Substitutions in a minibinder against a Streptomyces 4'-phosphopantetheinyl transferase family protein

Target sequence: MLISSGLEFSLSYSGDLVLIGAASGPIGVDVEPAPQLEVAEQLAKSLHPAECEEVETALPEDRPAVFARLWARKEAYLKGLGTGLGRDAAADDVRGDLPGWCLTDLPVDSGYAAALAVGSTAPSTLLLHRALPG

Starting binder, 69 residues: QDDELDRLPVRPNDEGEPEEVYYVFLFRKGAPVEVARKALAEMEDAGPPGLSEEDARALLEVIREALAQ

This is the structural model for those sequences.
Amino acid sequence: MLISSGLEFSLSYSGDLVLIGAASGPIGVDVEPAPQLEVAEQLAKSLHPAECEEVETALPEDRPAVFARLWARKEAYLKGLGTGLGRDAAADDVRGDLPGWCLTDLPVDSGYAAALAVGSTAPSTLLLHRALPG
Amino acid sequence: QDDELDRLPVRPNDEGEPEEVYYVFLFRKGAPVEVARKALAEMEDAGPPGLSEEDARALLEVIREALAQ
């Protein structure tokens, strides 16, 4: 009988950025470019109603970044869950943590948003290595 | 060559209990593998119980493959 606590991995690529997360439990990471304003406004309509409201109440010049932040958090969460096609983007409000999950924004280059989702309620800390913008 | 290691709380530890540690790397495509080795060594020094040799090797291999994309 084998008991193993090997690593789980999550990867995301955007532009020239490579984002890698590793943990002994459920983990998701995601990095997203801020879209053009018109695209951000269209895609916000497919989010949870409270997330959509956050995008729509931001100043127009801020809406791309607000959308990208929410989208990165949602994608990180869905990747960590591992449900694939089974969960509606509108189902969960990722502006905060979710039951059994902690969501954290990751620092990243201007014009992008990045996020980490971890499936644990235990006290935890993140060790983050990042290449600084050039 | 401008890289930074940060330690960020994800869920604060109010009671001195053991912490879970998560490892995240943000690299640029084309970074040489030596950057990844150095980053991992710094994390092993910074965290509570370090990764097993097998886990550290697996993580470095995942990073190497990702950087080769």

The site centered on the target's strands at L17–A23 and S124–A131. The binder's second strand ran between them, hydrogen bonding to both backbones, while its first strand paired with S124–R130. Its first helix lay against target L127–H129, and its second against L7, F9, L11, Y13 and I20. All structures and effects on binding described here are computed estimates, and none was measured.

Each variant was built on the baseline, the best design up to that point. The first combined Y22→H, L26→I and A66→G. Binder Y22 had touched target A23, V118 and S124; L26 had touched L17, L19, V108 and R130; and A66 had touched Y13 and I20. The set was predicted to be neutral for binding. H22 added a hydrogen bond to target S124, I26 traded L17 and V108 for L128, and G66 made a backbone hydrogen bond to Y13. Gains and losses may have canceled.

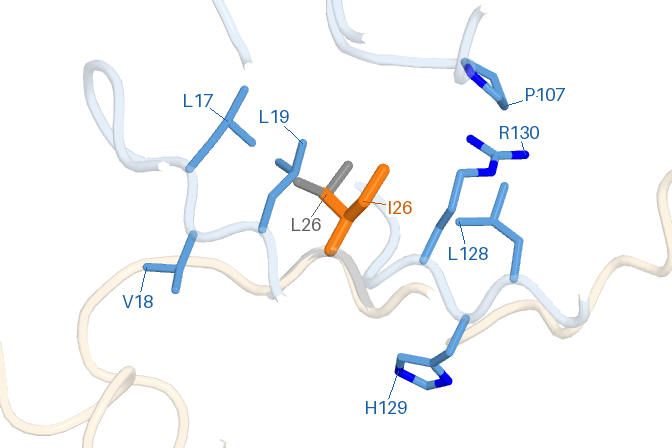
L26→I near target L17, L19, L128 and R130, with the old side chain gray, the new one orange and the target's residues blue. Only one of the repeated predictions is pictured each time, with dashes for its possible hydrogen bonds; some don't hold up in repeat predictions, and the text doesn't count them.

F25→M, A39→G and A58→Q changed binder residues that rested against target H129 (F25 and A39) or grazed F9 (A58). When they were introduced, predicted binding was greatly weakened. M25 kept the contacts of F25, G39 nearly lost H129, and Q58 settled against F9. Losing an aromatic ring or placing flexible glycine in a helix could have been responsible.

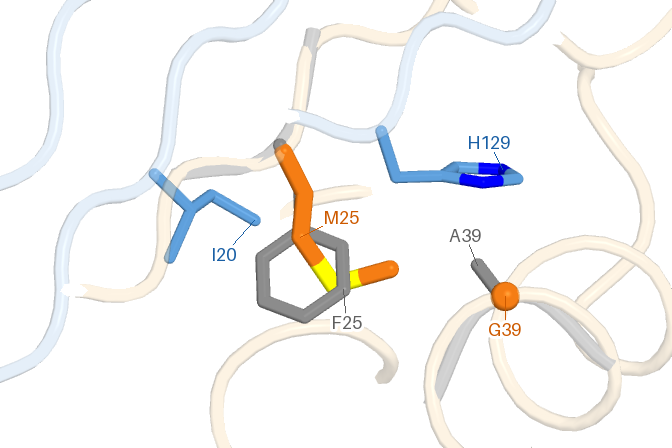
F25→M and A39→G with target I20 and H129.

K29→R altered a binder loop residue that touched target D16 and bonded to its backbone. Computed affinity stood level with the baseline. Arginine kept the positive charge beside D16, reached target Y13 and V18, and hydrogen bonded to the G15 backbone, with no evident benefit.

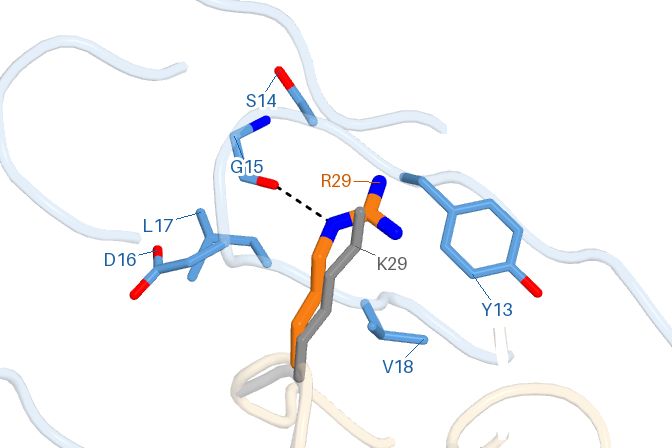
K29→R with target Y13, G15, D16 and V18.

Y23→K removed a binder ring that lay against target L127. The variant's predicted affinity came out even. Lysine lost that contact but kept the backbone bond to target A22, and binder L5 now met L127, perhaps compensating.

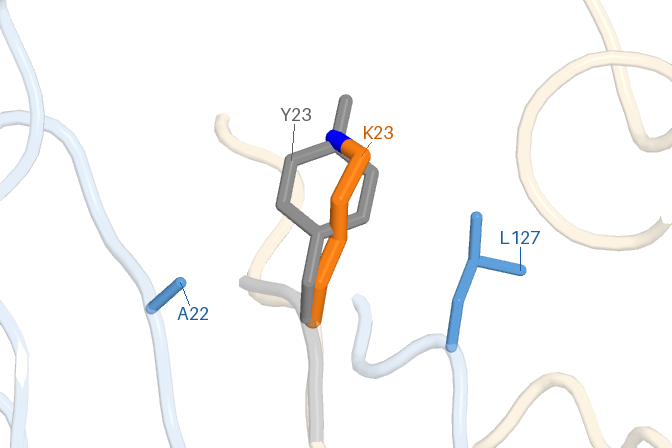
Y23→K with target A22 and L127.

D6→I, E20→N and F25→Y came together. Binder D6 had formed a salt bridge with target R130, E20 had bonded to S120 and the P123 and T125 backbones, and F25 had touched H129. Modelled binding got much worse. I6 lost the salt bridge and shifted its backbone bond from target L128 to L126, N20 lost P123 while gaining S24, and Y25 kept its contacts. Disturbed strand pairing was a plausible cause.

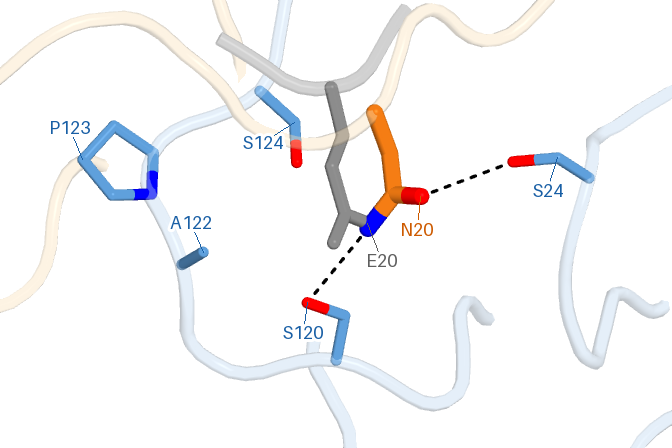
E20→N with target S24, S120, A122 and P123.

F25→M, A39→H and E42→Q all involved binder residues at target H129, which E42 only brushed. The complex was predicted to be far less stable. M25 added contact with target I20, H39 hydrogen bonded to H129 and reached A131, and Q42 remained peripheral. The contacts did not explain the drop, though histidine may have crowded the helix.

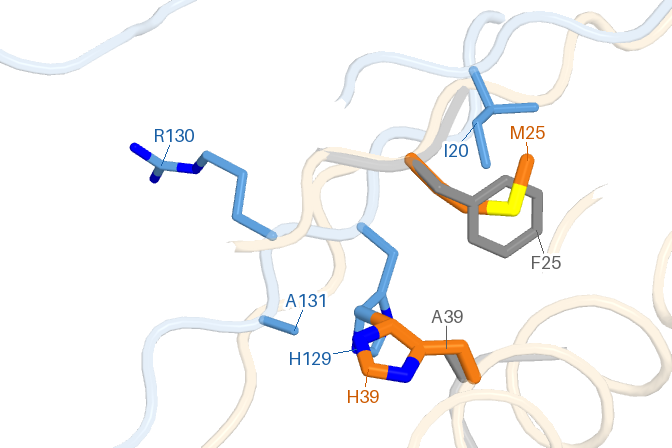
F25→M and A39→H with target I20, H129 and A131.

E4→D, V24→T and L26→M changed the binder's strands. E4 had formed a salt bridge and backbone bond with target R130, V24 had sat among L116, L126 and L128, and L26 had spanned L17, L19, V108 and R130. The combination was predicted to be detrimental. The shorter D4 lost both bonds, T24 brought a hydroxyl among leucines and exchanged target L116 and L128 for L106, and M26 lost its backbone bond to A131. Any of these could have loosened the sheet.

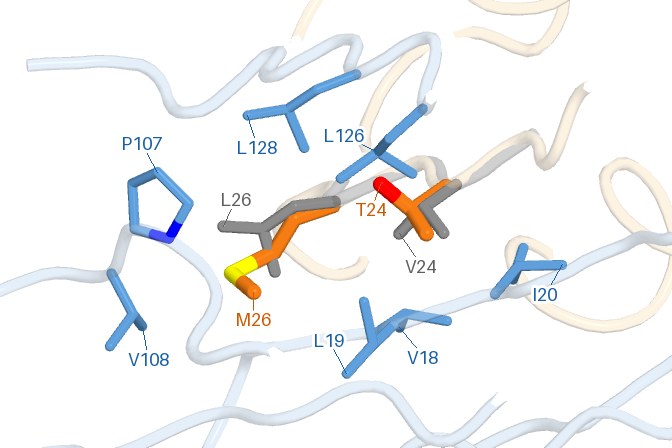
L26→M and V24→T with target L19, V108, L126 and L128.

D6→W, Y23→M and F27→Q replaced the binder residues facing target R130, L127, and I20 with H129, respectively. Predicted binding was sharply weakened. W6 lay against target L128 without the salt bridge, M23 lost L127, and Q27 left I20 and H129 for A131. Since Y23→K had been tolerated, the lost charge pair and phenyl ring were likelier causes.

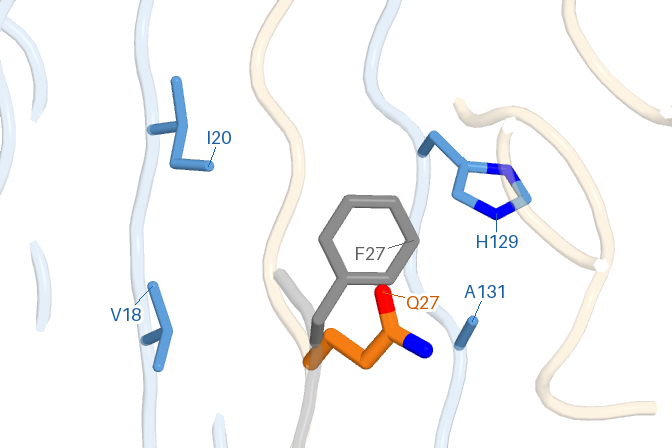
F27→Q with target V18, I20, H129 and A131.

N13→I changed a binder loop residue touching target P123. Computed affinity fell below the baseline. Isoleucine kept that contact, but binder R11 and E19 lost theirs with P123, suggesting that the branched side chain rearranged the loop.

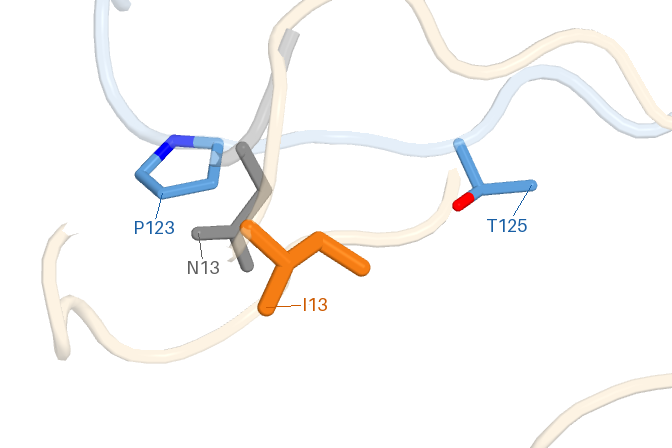
N13→I with target P123 and T125.

K29→Y, A39→L and A66→S altered the binder's contacts with target D16, H129, and Y13 with I20, respectively. Predicted affinity came out far behind. Y29 reached target V18 but offered D16 no positive charge, L39 stayed on H129, and S66 lost Y13. Binder F27 also left H129, possibly displaced by the leucine. Every variant changing A39 had fared badly, though none changed it alone.

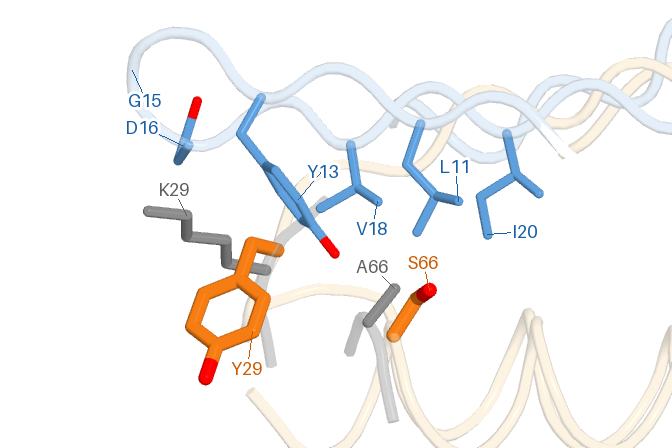
K29→Y and A66→S with target Y13, D16, V18 and I20.

With L51→M, at a binder loop residue that only grazed target L7, modelled binding stayed where it was. Methionine made no lasting target contact, and there had been little to lose.

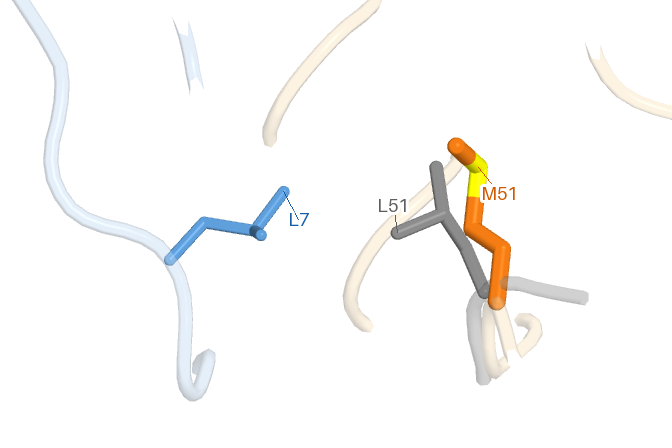
L51→M with target L7.

V10→M lengthened a binder side chain resting on target L126. The complex was predicted to be about equally stable. Methionine reached further, to target T104 and L116, so there appeared to be room, although its flexibility may have offset the added contact.

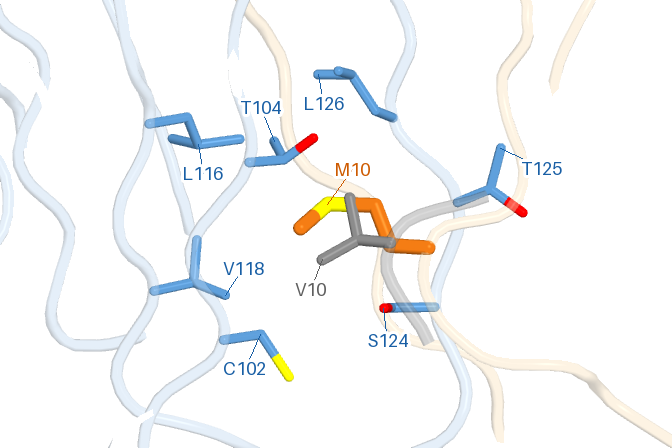
V10→M with target T104, L116 and L126.

M43→V shortened a residue of the binder's first helix that had stretched across target L127, L128 and H129. It was predicted to be beneficial and became the new baseline. Valine touched only L127, while binder L5 and E42 closed in on H129, E42 with a hydrogen bond, and F27 left it. The smaller side chain probably let its neighbors settle around the histidine.

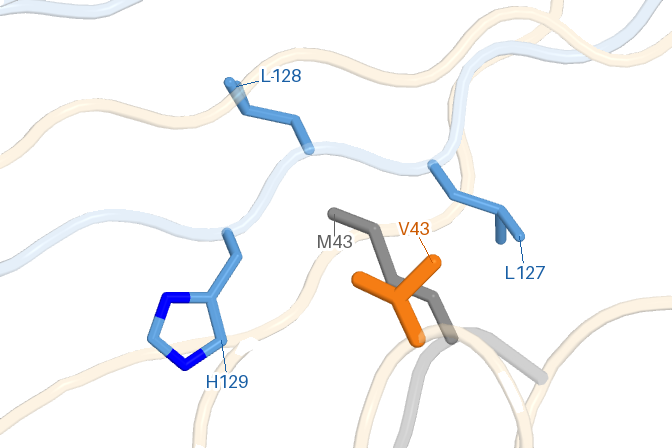
M43→V with target L127, L128 and H129.

E20→I, Y23→W and K29→N were then introduced. In this baseline, binder E20 bonded to target S120, P123 and T125, Y23 touched A22 and L127, and K29 met Y13, G15, D16 and V18. Predicted binding was greatly weakened. I20 of the binder lost those bonds and moved toward target V118 and G119, W23 kept its contacts, and N29 lost Y13 and G15. Binder L8 also lost its backbone bond to L126, again suggesting disturbed strand pairing.

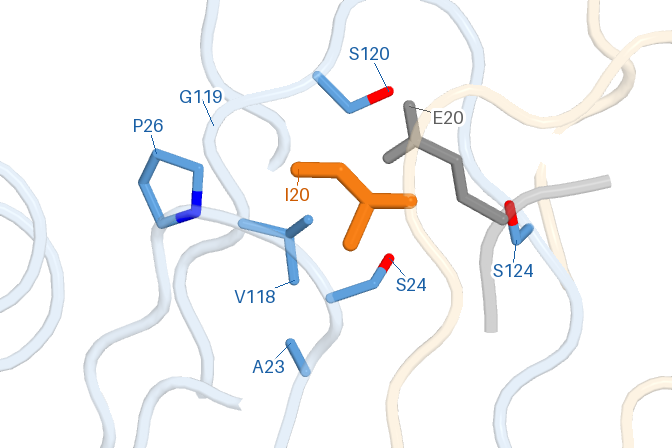
E20→I with target V118, G119, S120 and S124, the old binder laid onto the new pose.

After L51→V, at the binder residue skimming target L7, computed affinity stood below the baseline. Valine, like methionine, had no persistent target contact, so contacts did not explain the difference. Its short, branched shape may have suited the binder's loop less well.

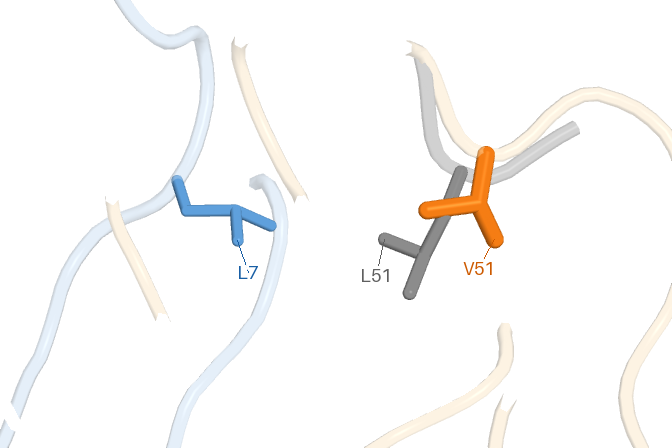
L51→V with target L7.

D55→E lengthened a residue of the binder's second helix that hydrogen bonded to target S5 and the G6 backbone and touched L7. Predicted affinity came out even. Glutamate kept only the L7 contact, suggesting that those hydrogen bonds contributed little.

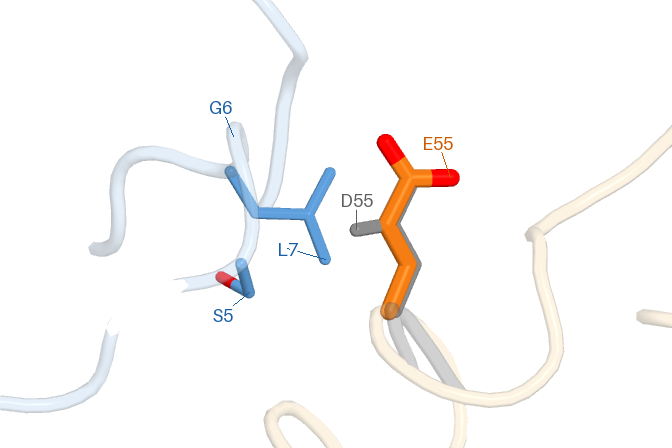
D55→E with target S5, G6 and L7.

With D55→Y, at the same binder position beside target S5, G6 and L7, modelled binding got worse. Tyrosine touched S5 and L7 and bonded to the S5 backbone. Since glutamate had been tolerated, added bulk or lost charge was a likelier cause than lost hydrogen bonds.

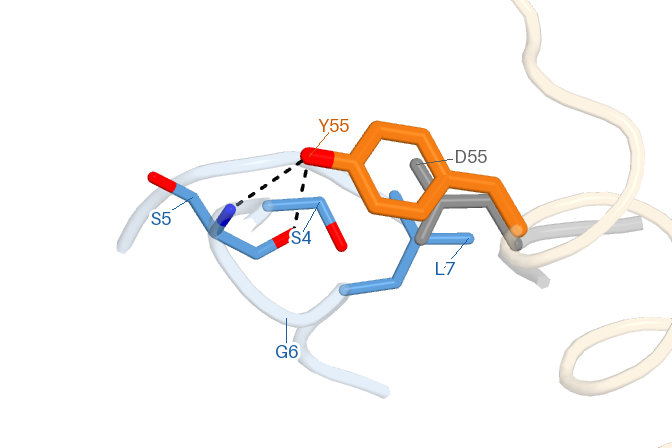
D55→Y with target S5, G6 and L7.

L8→I, V10→L and N13→A changed binder residues touching target L126, S124 with L126, and P123, respectively. The complex was predicted to be more stable, and all three were kept. I8 stayed on target L126, L10 extended to T104, and A13 still met P123. A snugger hydrophobic fit or a less crowded loop may have helped, but none of these substitutions was tested alone.

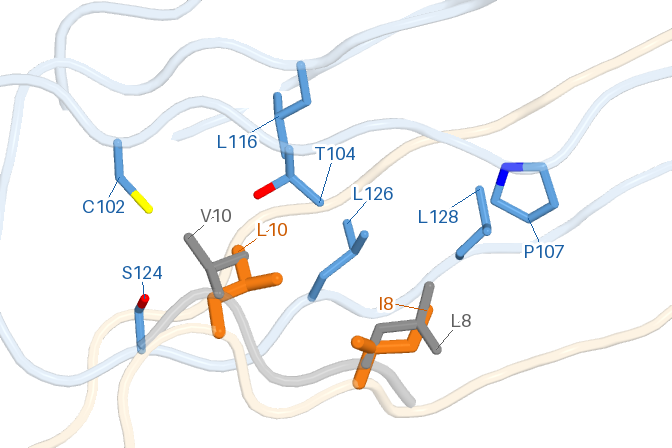
V10→L and L8→I with target T104, S124 and L126.

The best design overall carried L8→I, V10→L, N13→A and M43→V: QDDELDRIPLRPADEGEPEEVYYVFLFRKGAPVEVARKALAEVEDAGPPGLSEEDARALLEVIREALAQ

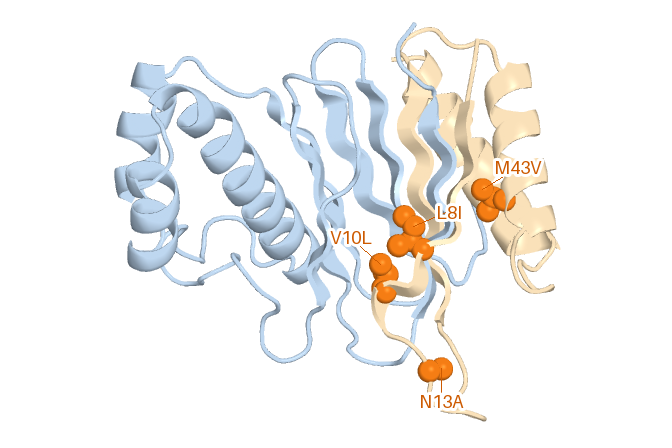
The whole final complex, with the target pale blue, the binder pale orange and the side chains that differ from the start as orange spheres.

The predictions favored a binder whose strands stayed paired with the target's, chiefly through positions 4–11 and 20–29. The favored designs had aliphatic residues at 8, 10, 24 and 26 against target L126, L128, L19 and their neighbors. They retained E4 and D6 opposite target R130, E20 near S120, a positive residue at 29 beside D16, and F25 and F27 around I20 and H129, although most of that evidence came from combined substitutions. Valine was preferred to methionine at binder position 43, the only gain traced to a single change, and alanine was retained at 39 and accepted at 13. Lysine at 23, methionine at 10 or 51 and glutamate at 55 were tolerated. The predictions argued against isoleucine at 13, valine at 51, tyrosine at 55, and combinations that disrupted strand pairing or the R130 salt bridges. Extra contacts alone were a poor guide to predicted affinity.